# Mutating a nanobody against the UPF0235 protein GX659_03485

We begin with a 113-residue nanobody that rests its CDR1 and CDR2 along a strand of its target, the bacterial UPF0235 protein GX659_03485. Every structure and every change in binding we discuss is a computational prediction, unconfirmed by measurement.

Here is the target: MDLNFRKTSDGIVLNCRVTPRAKKSAIKGERLGVLQVALNAPPVDGKANEELIRLLSKSTGIPKSRILIIKGLAGRDKSVLFQGVTEKDLVFK

And here is the starting nanobody: DVQLQASGGGSVQAGGSLRLSCVASQNVSSGFVMGWYRQVPGSQRERVALIGQYNSVLAGSVEGRFTISRDNAKNSIYLQMNNLKPEDSAVYYCRAESDDEYWGQGTQVTVSS

The two are predicted to dock like this:
């Protein structure tokens, strides 16, 4: 998977495109460096954001306490920081 | 450039509380990782708390005692520090990072037993 990562002093930032109201939450792959994510959650009241954090944590093994949504609070395009990790640590499965 | 002004430090006895404030010169509500770091002489700055647009994280040593928050209308973030201990004594720095990294001037916190 060829994701565009941005290194920061705090960790790694990547961009996600989310599709809410899916039947199953899953990592769907990559498109043009952007992680494609289906979420079994409505796009309201932070529910999609909570589900995104849960799925990213499960898929990478990185604790939720090290995952921050830094951009795209209400949108489908999200920027996410994985704190205290390197590119080698960001494996989705 | 983002200018950051930190304030709210001071001297307090152990068990006491302080609230730090950091005001940014522009809107930092999206795309920035905002946070607080602290440094004692002779050591590297250590991360205390980070806040994104949706959620926040705290260093383990301050979890349960400190809370980070933001007020986007005032371009500000805050660090509420409760049950302070002498080992919390340090210069506290506000930081904003996007493509570039910006630091405020430090504010001294001194906790006496």
């Amino acid at each position: 998977m060829d994701l565009n990562f941005r290194k920061t002093s705090d960790g790694i930032v990547l961009n996600c495109r989310v599709t809410p109201r899916a039947k199953k939450s899953a990592i769907k792959g990559e498109r043009l460096g952007v992680l494609q994510v289906a979420l079994n959650a409505p796009p309201v009241d932070g529910k999609a954001n909570e589900e995104l954090i849960r799925l990213l944590s499960k898929s990478t093994g990185i604790p939720k306490s090290r995952i921050l949504i830094i951009k795209g609070l209400a949108g489908r395009d999200k920027s996410v920081l994985f704190q205290g990790v390197t590119e080698k640590d960001l494996v989705f499965k | 450039d983002v200018q950051l002004q930190a304030s709210g430090g001071g001297s307090v006895q152990a068990g006491g509380s302080l609230r730090l404030s950091c005001v940014a010169s522009q809107n930092v509500s999206s795309g920035f990782v905002m946070g607080w770091y602290r440094q004692v002489p002779g050591s590297q700055r250590e991360r205390v708390a980070l806040i994104g647009q949706y959620n926040s994280v705290l260093a383990g040593s301050v979890e349960g005692r400190f809370t980070i928050s933001r007020d986007n209308a005032k371009n500000s973030i805050y660090l509420q520090m409760n049950n302070l201990k002498p080992e919390d004594s340090a210069v506290y720095y506000c930081r904003a990072e996007s493509d570039d990294e910006y630091w405020g001037q430090g504010t001294q916190v001194t906790v006496s037993s």

We number each chain sequentially, without an antibody numbering scheme. The binder's G31, Q53 and Y54 make backbone hydrogen bonds with target I69 and I70, and the Y54 ring reaches over to a target helix. Meanwhile, CDR3 and framework residues Y37 and R47 meet the target's stretch from R6 to D10.

At each step we mutate the parent, meaning the best design so far, and compare the result with it. Mutations are always in the binder.

## Step 1: F32→H and Y54→R

With F32→H in CDR1 and Y54→R in CDR2, predicted association is strongly disfavored relative to the parent. F32 only grazes target I70, but Y54 lies against target G46, N49, E50, I53, I69 and L73. Losing that ring is the likelier culprit, though the mutations come together and the variant has no reliable pose to inspect. We keep the parent.

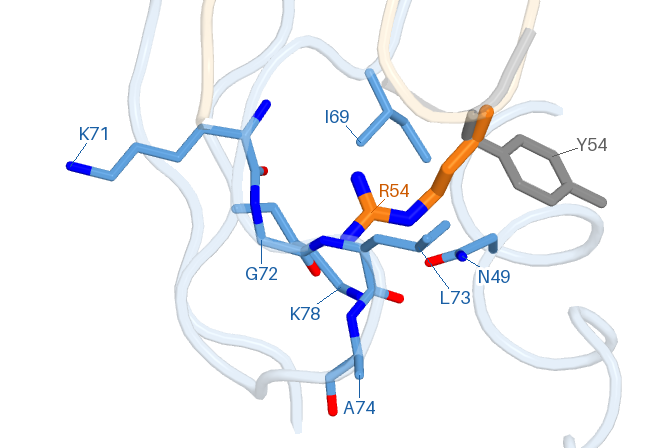
Y54→R overlaid on the parent's pose, with the old side chain gray, the new one orange, and target residues including N49, I69 and L73 blue. Dashes in these pictures mark polar contacts in a single prediction; the text goes by what most predictions agree on, which may be fewer bonds.

## Step 2: G52→Y and R95→Y

Here is the prediction for G52→Y in CDR2 with R95→Y in CDR3: binding is sharply down. G52 sits just off target L68, I69 and I70, where a ring may not fit. R95 hydrogen-bonds to target S9 and forms a salt bridge with target D10, which tyrosine cannot replace. Either could matter, but the variant cannot be placed with confidence. Both are dropped.

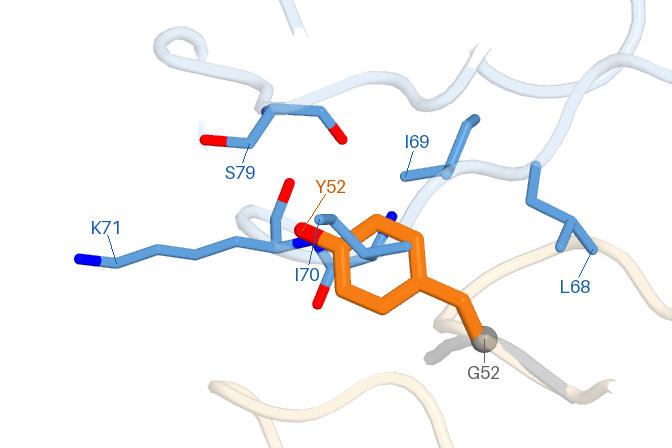
G52→Y overlaid on the parent's pose, beside target L68, I69 and I70.

## Step 3: V33→I and S98→D

Predicted affinity after V33→I in CDR1 and S98→D in CDR3 is improved. Isoleucine keeps valine's contacts with target I70 and L81 and also reaches target T8. Position 98 bonds to target R6 through its backbone both before and after. Fuller packing at 33 is a plausible explanation, though we cannot separate the pair. The gain comes even as binder L50 and V57 lose contact with target L68, and L50 with target Q83. We carry both mutations forward.

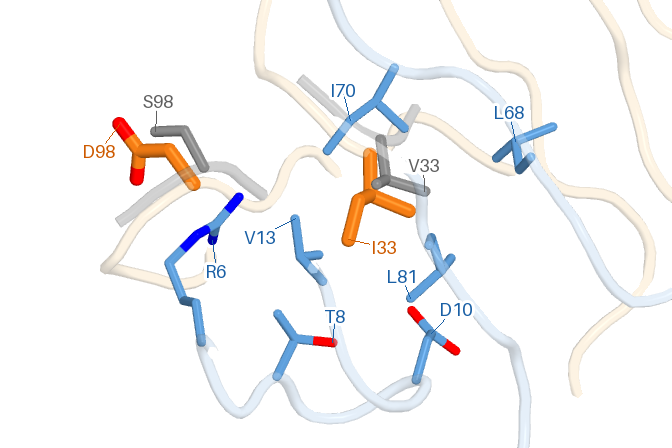
V33→I and S98→D with target R6, T8, I70 and L81.

## Step 4: G31→Y and Q53→M

In the model, G31→Y in CDR1 with Q53→M in CDR2 appears to compromise binding severely. In the parent, G31 pairs backbones with target I70, and Q53 hydrogen-bonds to the backbone of target G72 and L73. Methionine lacks glutamine's polar tip, and tyrosine may distort the backbone at 31. Without a trustworthy pose, these remain guesses. The parent stays.

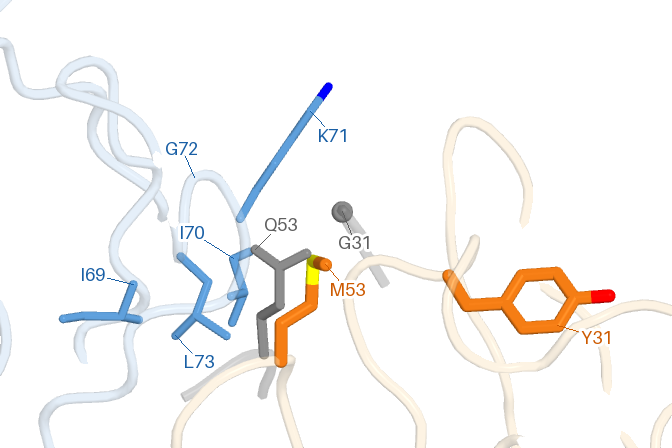
Q53→M and G31→Y along target I69 through L73.

## Step 5: Y54→A

The computed binding call for Y54→A is a loss. Alanine preserves the backbone bond with target I69 and still touches target N49 and I69, but gives up target G46, I53 and L73. New contacts from binder L50 to target Q83 and binder N55 to target I53 apparently fail to compensate. A methyl group seems too small for this site, so tyrosine stays.

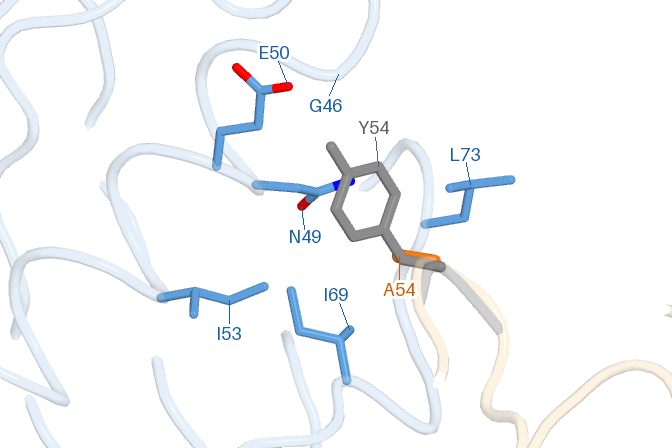
Y54→A among target G46, N49, I53, I69 and L73.

## Step 6: Q53→E

For the binder carrying Q53→E, predicted association is favored over the parent. Glutamate retains the hydrogen bonds to the backbone of target I69, G72 and L73, while its packing shifts from target I70 to K71. It has glutamine's reach, and its negative charge may suit the backbone amides and the nearby lysine, although no salt bridge appears. This becomes the parent.

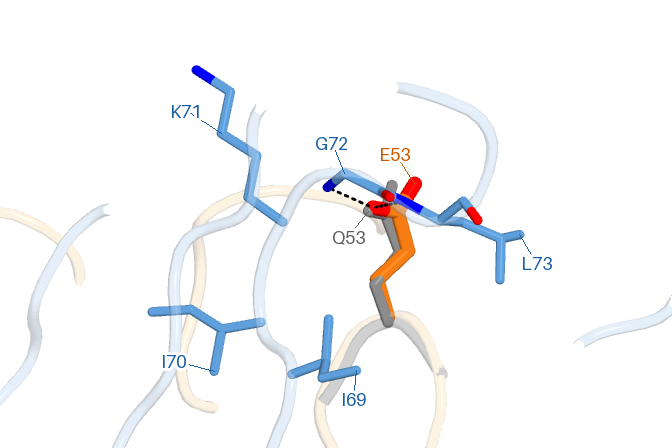
Q53→E beside target I70, K71, G72 and L73.

## Step 7: S30→N

The prediction for S30→N in CDR1 is that binding goes down. Serine only brushes target I70, K71 and G72, and asparagine just K71. Look elsewhere, though: binder G31 loses its bond to target I70, I33 its contact with target T8, and E97 its bond to the backbone of target S9. The larger residue may shift how the binder sits. We keep serine.

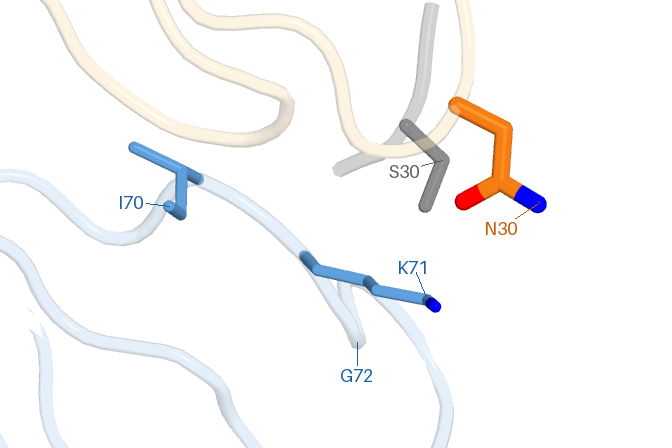
S30→N near target I70, K71 and G72.

## Step 8: S30→T

Modelled affinity after S30→T is reduced. Threonine keeps a hydroxyl and, like serine, hardly touches the target, while binder E97 again loses its bond to the backbone of target S9. Perhaps this spot in CDR1 has little tolerance for extra bulk, but the local contacts do not explain the result. Serine stays.

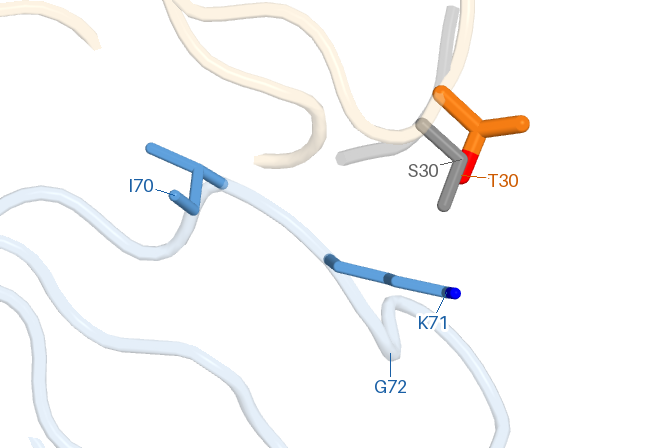
S30→T near target I70, K71 and G72.

## Step 9: I33→Q and N55→T

By computation, I33→Q in CDR1 with N55→T in CDR2 appears to weaken binding greatly. I33 covers target T8, I70 and L81, a largely hydrophobic patch. N55 hydrogen-bonds to the backbone of target I67 and I69, which threonine may be too short to do. No dependable pose emerges, and this step alone cannot divide the blame. We take neither.

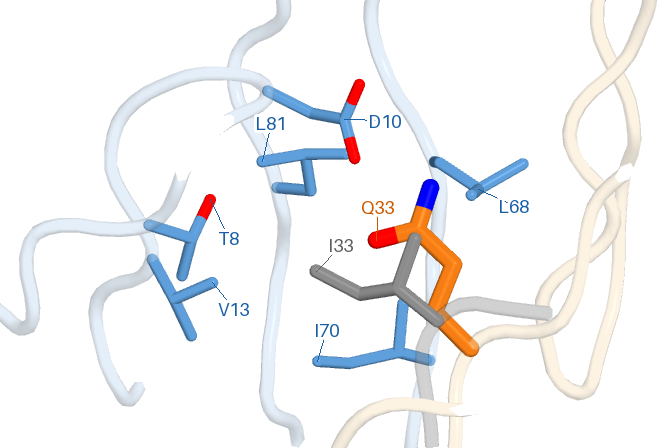
I33→Q overlaid on the parent's pose, facing target T8, I70 and L81.

## Step 10: I33→Q

The predicted call for I33→Q alone is a large loss of binding. Glutamine touches target I70 but lets go of target T8 and L81, and the losses elsewhere include binder G31's backbone bond. A polar amide seems poorly matched to this patch. It could account for the previous result by itself, which leaves the effect of N55→T unknown. Isoleucine stays.

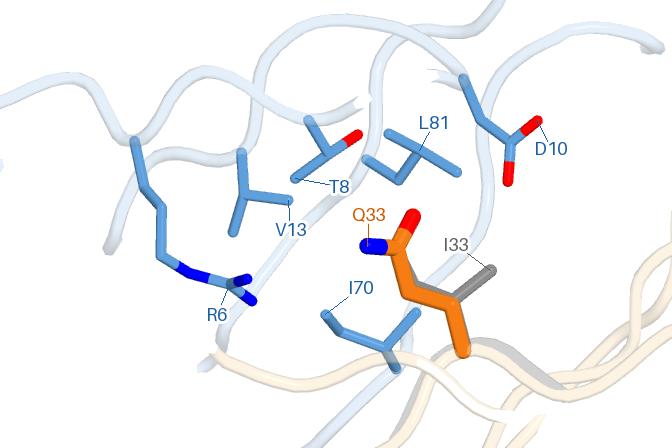
I33→Q with target T8, V13, I70 and L81.

## Step 11: Y54→W and E101→K

With Y54→W in CDR2 and E101→K in CDR3, predicted association is on par with the parent. Tryptophan covers the same target residues as tyrosine, without the hydrogen bonds to target G46 and E50. Lysine gives up E101's hydrogen bond to target S9. Those bonds may be dispensable, or the mutations may offset each other. The parent is unchanged.

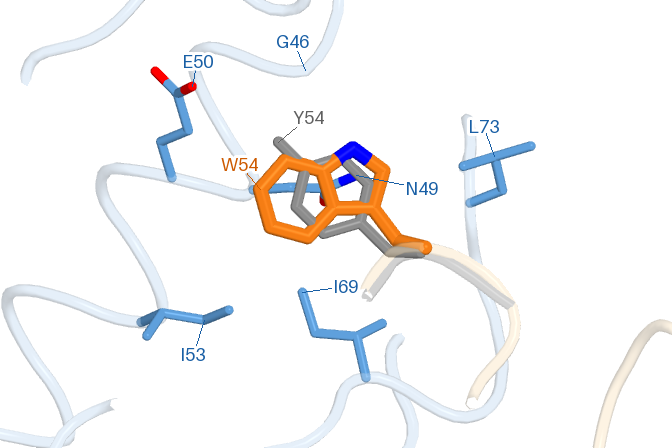
Y54→W among target N49, E50, I53, I69 and L73.

## Step 12: E97→R

Here is the prediction for E97→R in CDR3: binding is flat. Glutamate sits near the like charge of target D10, and arginine turns that into a salt bridge. However, positions 97 and 33 lose their packing against target T8, and binder R95 and E101 lose their hydrogen bonds to target S9. The trade seems to cancel out, and we keep glutamate.

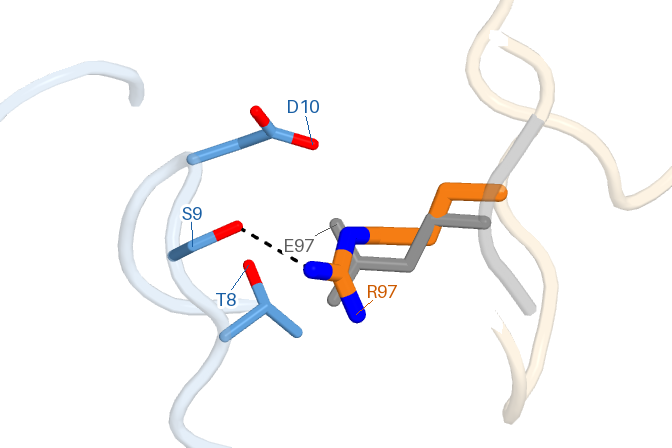
E97→R beside target T8, S9 and D10.

## Step 13: E53→D and Y54→W

Expected affinity after E53→D and Y54→W is reduced. The shorter aspartate bonds to the backbone of target G72 but no longer to that of L73, and tryptophan now misses target E50 and I53. Binder G31's backbone bond and D99's salt bridge with target R6 also disappear. Step 11 makes aspartate the natural suspect, but neither mutation is tested alone. We discard both.

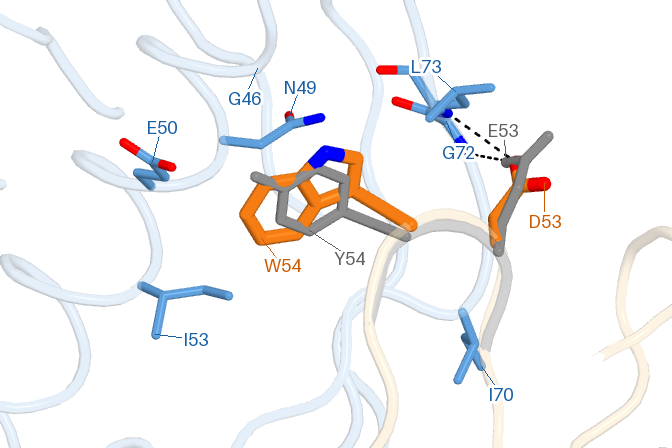
Y54→W and E53→D with target N49, E50, I53, G72 and L73.

## Step 14: Y54→F and D99→Y

In the model, Y54→F in CDR2 with D99→Y in CDR3 appears to boost binding. Phenylalanine keeps tyrosine's packing partners and backbone bond, shedding the hydroxyl's bonds to target G46 and E50. At 99, a salt bridge with target R6 gives way to packing against it, and aromatic rings often sit well on arginine. We cannot credit either alone, but the hydroxyl at 54 looks unnecessary. Both enter the parent.

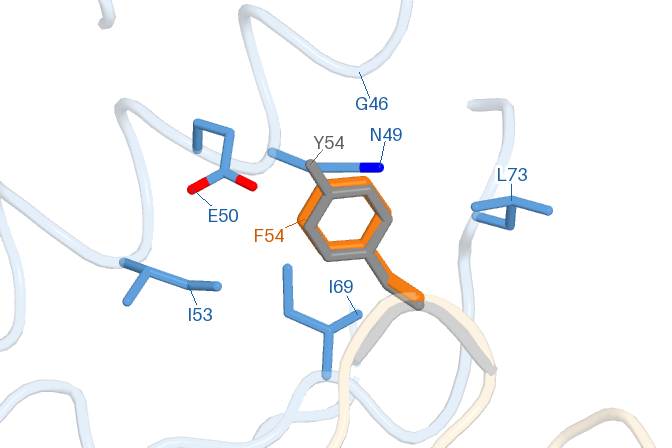
Y54→F among target G46, N49, E50, I53, I69 and L73.

## Step 15: V57→L

The computed binding call for V57→L in CDR2 is a gain. Valine rests only against target S65, whereas leucine also reaches target R66, L68 and Q83. The longer side chain probably fills space that valine leaves open, covering hydrophobic surface on the target strand. We carry it forward.

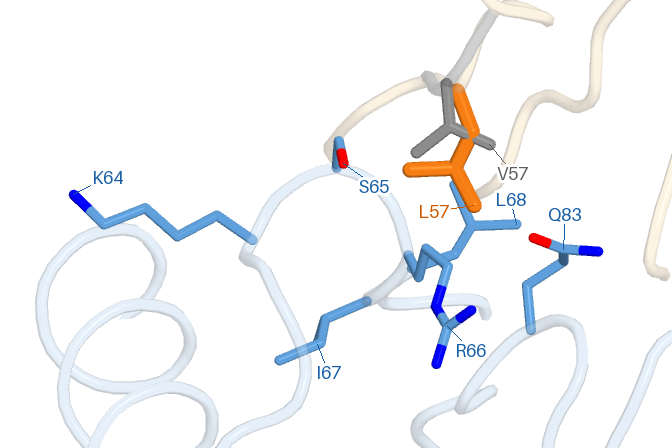
V57→L with target S65, R66, L68 and Q83.

## Step 16: F54→Q

For the binder carrying F54→Q, predicted association is heavily disfavored relative to the parent. Glutamine adds a hydrogen bond to target N49, and binder R47 gains a salt bridge with target D10, but packing against target G46, E50 and I53 is lost. The polar gains seem a poor substitute for a broad ring. Phenylalanine stays.

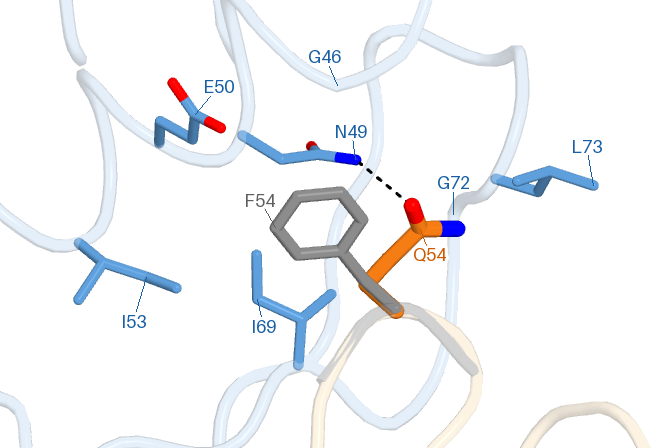
F54→Q among target G46, N49, E50, I53 and I69.

## The design with V33→I, Q53→E, Y54→F, V57→L, S98→D and D99→Y

Our best design comes from step 15, and it is predicted to bind far better than the starting nanobody, with a confidently modelled interface.

Its sequence is: DVQLQASGGGSVQAGGSLRLSCVASQNVSSGFIMGWYRQVPGSQRERVALIGEFNSLLAGSVEGRFTISRDNAKNSIYLQMNNLKPEDSAVYYCRAEDYDEYWGQGTQVTVSS

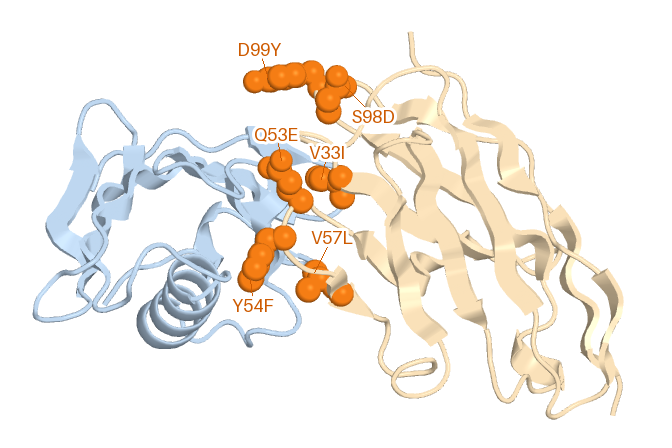
The whole final complex, with the target pale blue, the binder pale orange, and side chains that differ from the start as orange spheres.

So what does this target want? The predictions favor a binder that follows the target's I67 to L73 segment, holding its backbone through binder G31, E53, F54 and N55. Around that, they favor a branched hydrophobic residue at 33 for target I70 and L81, an aromatic ring at 54 between the target's helix and strand, and leucine at 57 to reach target L68. At 53, they prefer glutamate, which is long enough to bond to both target G72 and L73.

On the other side of the interface, the favored design keeps binder Y37 and R95 on target D10, E97 on target T8 and S9, and Y99 against target R6. An extra salt bridge here brings no predicted gain when neighboring contacts are lost.

The predictions argue against glutamine at 33 or 54, alanine at 54, and asparagine or threonine at 30. More tentatively, because these come only in pairs, they also discourage replacing G31 or G52 with a bulky residue, placing methionine or aspartate at 53 or arginine at 54, and giving up R95.